A minibinder against the response regulatory domain of PhoP

A lone tyrosine stood out from a helix at the binding site on the response regulatory domain of PhoP, the alkaline phosphatase synthesis transcriptional regulatory protein of Bacillus subtilis. Beside it ran a largely nonpolar surface, bordered by a glutamate and two arginines. All structures and binding outcomes described here came from computation, not from measurement.

Target sequence: KILVVDDEESIVTLLQYNLERSGYDVITASDGEEALKKAETEKPDLIVLDVMLPKLDGIEVCKQLRQQKLMFPILMLTAKDEEFDKVLGLELGADDYMTKPFSPREVNARVKAIL

Starting sequence of the 69-residue binder: QPLFPALLRFARATGNDAAVRIVQHLRRLYEGRRYAELLRDAGAYLEEFEDDQKVAFLIGLIIDEAESQ

Folding the sequences together gives this model.
Amino acid sequence: KILVVDDEESIVTLLQYNLERSGYDVITASDGEEALKKAETEKPDLIVLDVMLPKLDGIEVCKQLRQQKLMFPILMLTAKDEEFDKVLGLELGADDYMTKPFSPREVNARVKAIL
Amino acid sequence: QPLFPALLRFARATGNDAAVRIVQHLRRLYEGRRYAELLRDAGAYLEEFEDDQKVAFLIGLIIDEAESQ
């Protein structure tokens, strides 16, 4: 079960389509508050988490999950900002990241590697 | 769910007219089993649209399907 979190509905739809074709069950969230709630209730095996979310951004979602000792594997979706990559590596405990734009093959490879 | 009908719906949703033409062109090559030509043309489209996450992702789905053949 994979939780996909992105506020852009078309991106969520494309990710869901790709992951379901690869045999994963997918649940979705469109903002950080919904993501936290679903992570706690649905207990996904992996979270694909966009950084730029309304209300509660992906960095804050990751921090709150780790502060609660919820160690769900997290694949972050990031913009092309290299400074963000350094912050992720040092502070958040995310398992991996992808920069936009990403391909279906890249998504599938990184998801497989984490699981 | 069938790949190309779904991809055409996604392409129309992008609002990018080029996306629909790209998917239809690659669909014709795929249906003709012209996979080498499909991969060559898809690669060229990826270079042209590499910064468009939605269009690039759509092309990537077609590439993955063709390579599985």

In the starting model, that tyrosine, Y17, lay against binder residue Q1 and against L3, A6 and F10 of the binder's first helix. The fourth helix supplied the rest of the interface. Its Q53, K54, F57, L58 and L61 covered the surface around target I11, L14, F102 and P104. At the edges, binder K54 formed a salt bridge with target E8, binder E65 with target R21, and binder D64 and E67 with target R105. Each variant was made from, and compared with, the best sequence so far, called the working design.

1. The first variant changed E to F at position 50, F to A at position 57 and L to M at position 61. Binder E50, in a loop, had only grazed target P101. F57 had nestled among target L14, L15, N18, F102, S103 and P104, and L61 had rested on target Y17, N18 and P104. Predicted affinity was far lower, and the substitutions were dropped. No reliable bound arrangement emerged. Loss of the central aromatic ring was a plausible cause, although the three changes could not be separated.

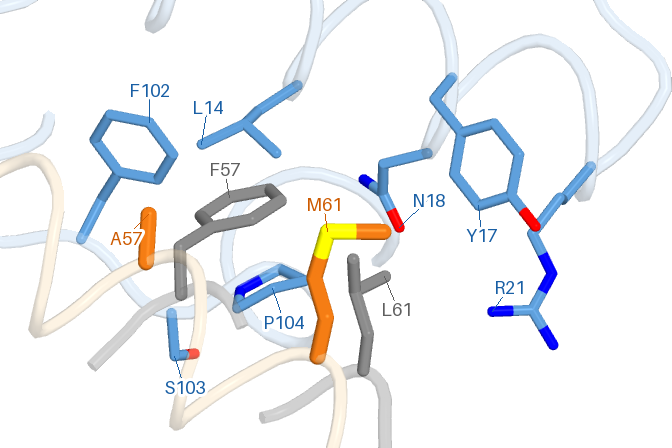
F to A at position 57 and L to M at position 61 near target L14, Y17, F102 and P104, with old side chains in gray, new ones in orange and target residues in blue. These views use one predicted model apiece and draw its polar contacts as dashes; the discussion ignores those that don't recur across predictions.

2. Two substitutions fell at the end of the fourth helix: E to Q at position 65 and E to D at position 67. The glutamates had formed salt bridges with target R21 and R105, respectively. The variant was predicted to bind about as well and was not retained. Q65 hydrogen-bonded to target R21 and D67 kept its salt bridge, while binder K54 lost its pairing with target E8 and reached target I11. These edge positions appeared to tolerate conservative polar changes.

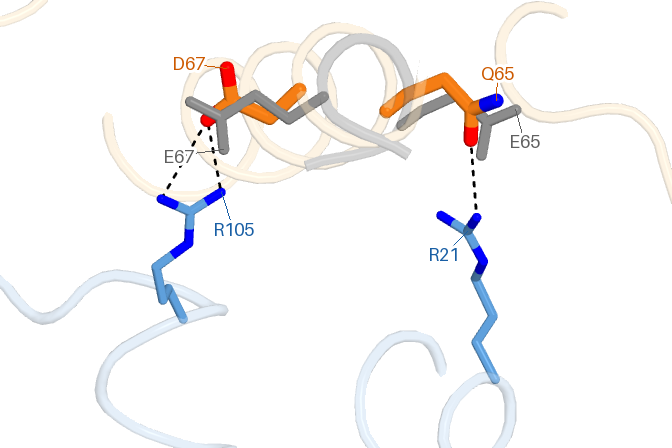
E to Q at position 65 and E to D at position 67, with target R21 and R105.

3. This variant combined Q to P at position 1, A to F at position 6 and Q to M at position 53. Q1 and A6 had both leaned on target Y17. Q53 had lain against target I11, P101 and F102, with a hydrogen bond to the F102 backbone. Predicted affinity was far higher, and all three substitutions entered the working design. P1 added a backbone hydrogen bond to target Y17, F6 spanned target T13, L14 and Y17, and M53 kept the glutamine's neighbours without its hydrogen bond. Binder F10 shifted from target Y17 to S10, and binder L58 left target L14. Fuller coverage of nonpolar surface probably helped, but no single substitution could be credited.

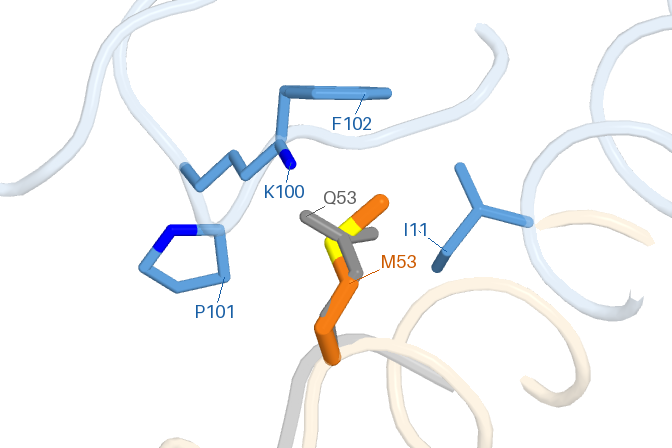
Q to M at position 53, with target I11, P101 and F102.

4. Next came L to P at position 3 and G to R at position 60. L3 had touched target Y17 and hydrogen-bonded to it through the backbone, while G60, in the fourth helix, had just brushed target P104. The variant was predicted to bind far worse and was set aside. It could not be placed on the target with confidence, so no contacts explained the result. Arginine may have crowded target P104 or been repelled by nearby R105, though a contribution from the proline was not excluded.

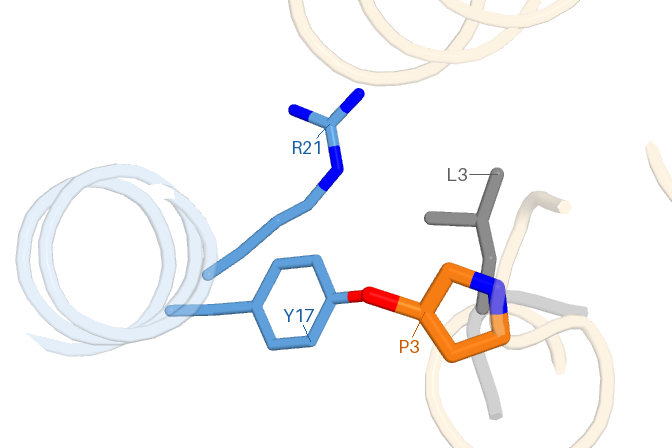
L to P at position 3, with target Y17 and R21.

5. The substitutions here were L to D at position 3, M to V at position 53 and G to F at position 60. L3 had lain on target Y17, M53 on target I11, P101 and F102, and G60 at the fringe of target P104. Predicted affinity was much lower, leaving the working design unchanged. The modelled complex was too uncertain to interpret. A charge beside the tyrosine ring, a short branched residue ill suited to a helix, and bulk in place of glycine were all possible liabilities.

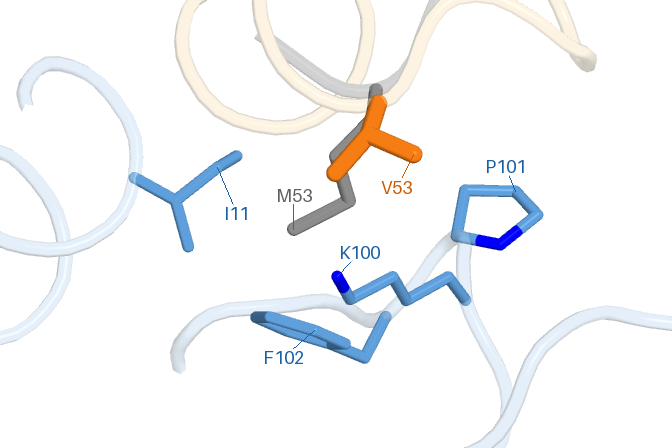
M to V at position 53, with target I11, P101 and F102.

6. This variant changed P to Q at position 1, Y to F at position 45 and I to V at position 63. P1 had rested on target Y17 and made a backbone hydrogen bond to it, whereas Y45 in the third helix and I63 in the fourth had no lasting contact with the target. Predicted affinity was essentially unchanged, and the working design stood. Q1 preserved both interactions, F45 and V63 stayed out of the interface, and binder K54 gained a hydrogen bond to target S10. A bond made by the backbone presumably depended little on which of these side chains occupied position 1.

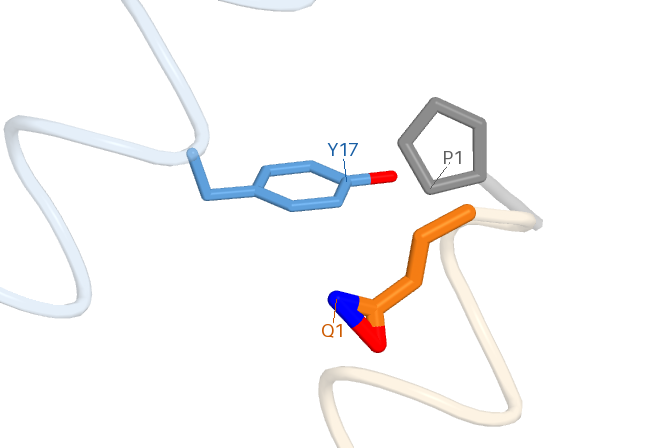
P to Q at position 1, with target Y17.

7. A single substitution, T to E at position 14, altered a residue in the binder's first helix that had made no consistent target contact. The variant was predicted to bind better and became the working design. E14 only skimmed target S10, while binder K54 gained a hydrogen bond to that serine. The glutamate might have helped to orient the lysine, but the same bond had appeared in variant 6 without benefit, so the contacts left the gain largely unexplained.

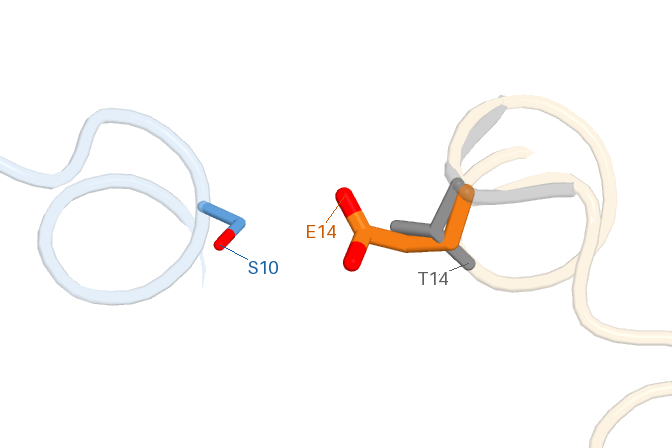
T to E at binder position 14, with target S10.

8. G to W at position 60 was paired with E to Y at position 65. The glycine had scarcely met target P104, and the glutamate had formed a salt bridge with target R21. Predicted affinity was lower, and neither change was kept. W60 pressed against target S103 and P104, but Y65 made only glancing contact with target R21. Binder D64 added packing against target R105, and binder F6 lost target L14. The missing salt bridge, strain from fitting the tryptophan, or both may have outweighed the added contact.

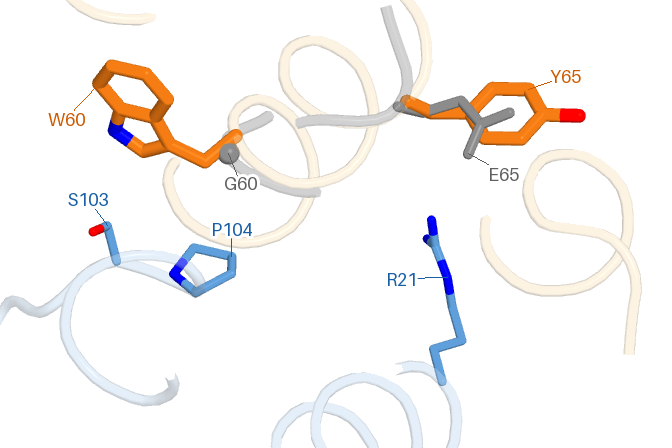
G to W at position 60 and E to Y at position 65, with target R21, S103 and P104.

9. Another pair changed G to Y at position 60, at the margin of target P104, and D to F at position 64, where the aspartate had formed a salt bridge with target R105. This variant was predicted to bind far worse and was discarded. Y60 lay on target S103 and P104, while F64 hardly reached target R105 and N108. As in variant 8, a ring at position 60 came together with the loss of a charge pair, so either could have been responsible.

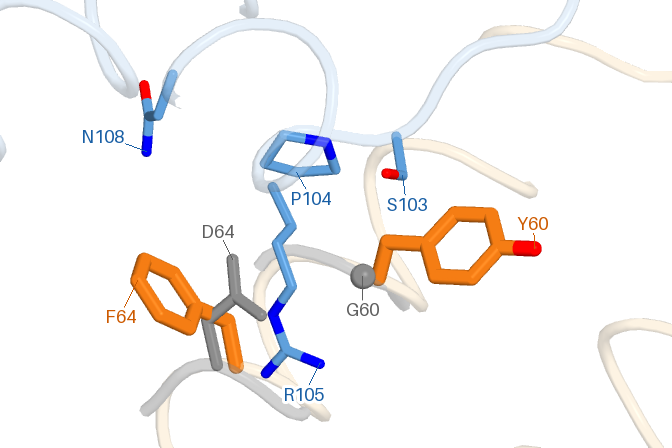
G to Y at position 60 and D to F at position 64, with target S103, P104, R105 and N108.

10. The binder's light contact with target S10 was the site of the next substitution, E to L at position 14. Predicted affinity stayed about level, and the glutamate remained in the working design. The new leucine touched target S10 just as faintly. Binder K54 added packing against target E8 and S10, and binder F6 slipped off target L14. Since leucine served about as well, the earlier gain over threonine probably did not require a negative charge. It may have reflected the greater helix-forming tendency of both replacements.

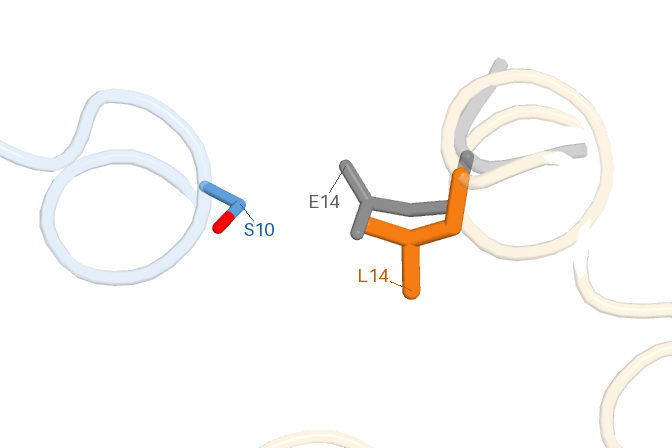
E to L at binder position 14, with target S10.

11. Three substitutions clustered near the binder's amino terminus: P to Q at position 1, L to P at position 3 and R to N at position 9. P1 and L3 had each met target Y17 through packing and a backbone hydrogen bond, and L3 had also touched target R21. R9 had no stable target partner. The variant was predicted to bind much as before and was not adopted. The Q1 backbone now bonded to target R21, P3 and binder L61 lay against target Y17, and N9 stayed clear of the interface. The terminus seemed adaptable, which cast more suspicion on the arginine than on the proline in variant 4.

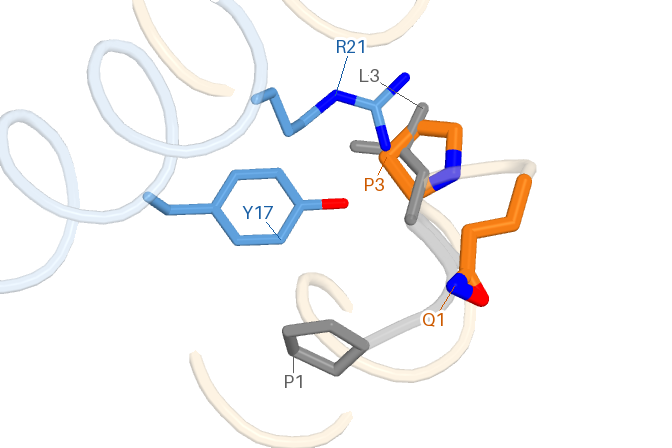
L to P at position 3 and P to Q at position 1, with target Y17 and R21.

12. This variant changed P to A at position 1, P to T at position 2 and F to W at position 57. P1 had packed and hydrogen-bonded against target Y17, which P2 had only brushed, and F57 had sat between the target's L14 helix and its F102 to P104 segment. Predicted affinity was far lower, so the working design was retained. A1 lost steady contact, and T2 remained marginal. W57 kept all the phenylalanine's neighbours and reached target V107, while binder K54 and L61 added packing on target S10 and Y17, respectively. The larger ring may have fitted poorly despite its reach, although the loosened terminus could also have mattered.

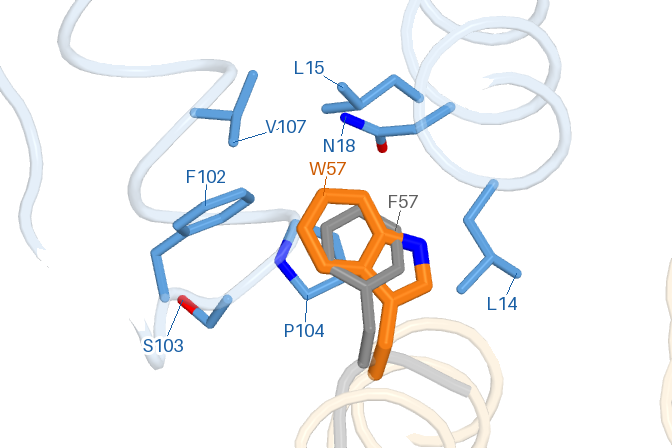
F to W at position 57, with target L14, L15, N18, F102, P104 and V107.

13. L to G at position 61 accompanied E to Q at position 67. L61 had covered target N18 and P104, and E67 had formed a salt bridge with target R105. The variant was predicted to bind much worse and was not carried forward. G61 kept only a trace of contact with target P104, and Q67 hydrogen-bonded to target R105. Binder F6 lost target L14, while binder D51 gained a salt bridge with target K80. Glycine probably left a gap and weakened the helix, with the lost charge at position 67 a possible further cost.

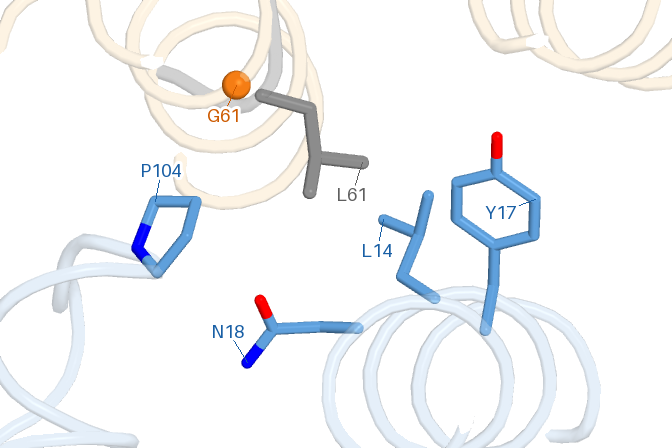
L to G at position 61, with target L14, Y17, N18 and P104.

14. The substitution A to V at position 66 affected a fourth-helix residue with no persistent target contact. Predicted affinity was about the same, and the alanine was kept. V66 also stayed off the target, although binder K54 settled against target S10 and binder L61 against target Y17. A little extra bulk outside the interface apparently made little difference.

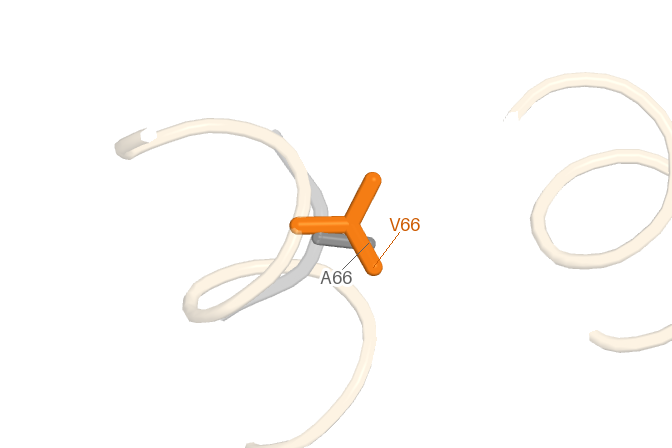
A to V at position 66, with no target residue near enough to be drawn.

15. This variant carried only F to N at position 57, replacing the ring that had contacted target L14, L15, N18, F102, S103 and P104. Predicted affinity was far lower, and the phenylalanine stayed. N57 made a hydrogen bond to the backbone of target F102 but lost the ring's packing. Binder F6 lost target L14, and binder K54 lost target I11 and L14. New contacts elsewhere, including a salt bridge from binder D51 to target K80, did not compensate. This substitution isolated position 57 and suggested that a small polar group could not replace a ring buried against nonpolar surface.

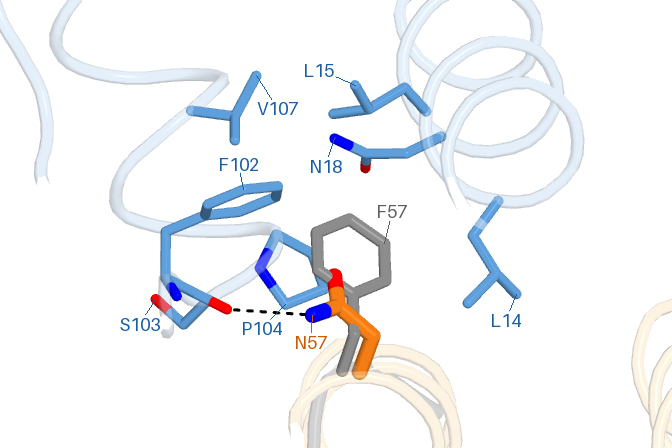
F to N at position 57, with target L14, L15, N18, F102, S103 and P104.

16. P to Q at position 1 was combined with M to F at position 53. P1 had engaged target Y17 through packing and a backbone hydrogen bond, and M53 had lain against target I11, P101 and F102. The variant was predicted to bind slightly better and became the working design. Both new residues kept their predecessors' contacts. A rigid ring may have suited the nonpolar patch a little better than flexible methionine. Glutamine at position 1 had appeared in two neutral variants, which pointed toward position 53 without isolating it.

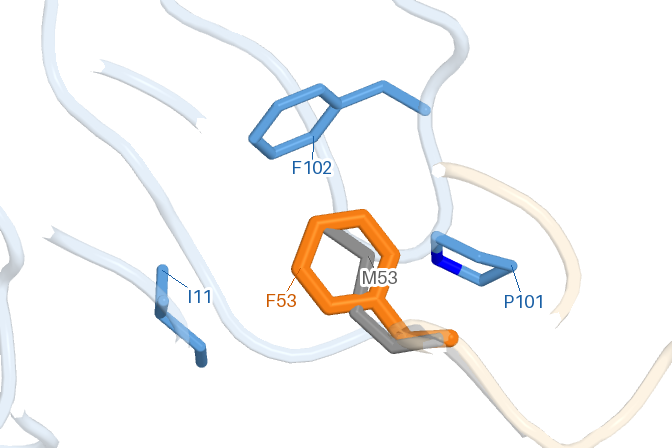
M to F at position 53, with target I11, P101 and F102.

Variant 16 was the best design overall, with a confidently modelled interface and a predicted affinity far higher than that of the start. Its net substitutions were A to F at position 6, T to E at position 14 and Q to F at position 53, position 1 having returned to glutamine.

Final sequence: QPLFPFLLRFARAEGNDAAVRIVQHLRRLYEGRRYAELLRDAGAYLEEFEDDFKVAFLIGLIIDEAESQ

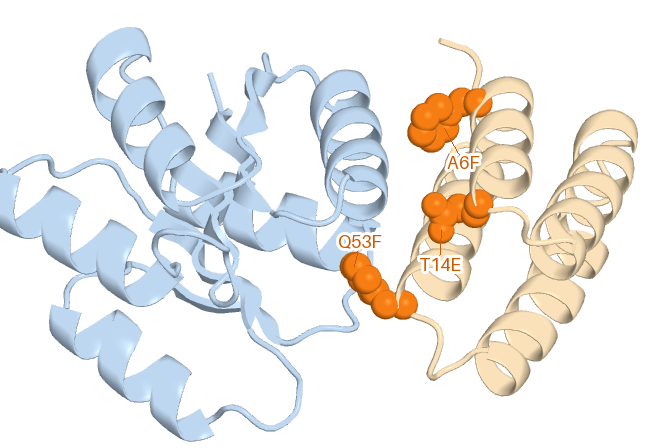
The whole final complex, with the target in pale blue, the binder in pale orange and the side chains that differ from the start as orange spheres.

The predictions favored a binder with a nonpolar centre and charged edges. At the centre, they favored phenylalanine at position 57 between target L14 and P104, flanked by leucine at 61 and by phenylalanine or methionine at 53. On the binder's first helix, the best design placed rings at 6 and 10 over target T13 and L14, with positions 1, 3 and 6 gathered around target Y17, and glutamate or leucine was preferred to threonine at binder position 14. At the edges, it kept lysine at 54 facing target E8 and S10, and acidic residues at 64, 65 and 67 facing the target's arginines, where some conservative change was tolerated.

The clearest thing to avoid was a small polar residue at position 57. Predicted affinity was also lower with alanine or tryptophan there, glycine at 61, aromatic residues at 64 or 65, and every bulky replacement for glycine at 60, although each of these was tested only alongside other substitutions.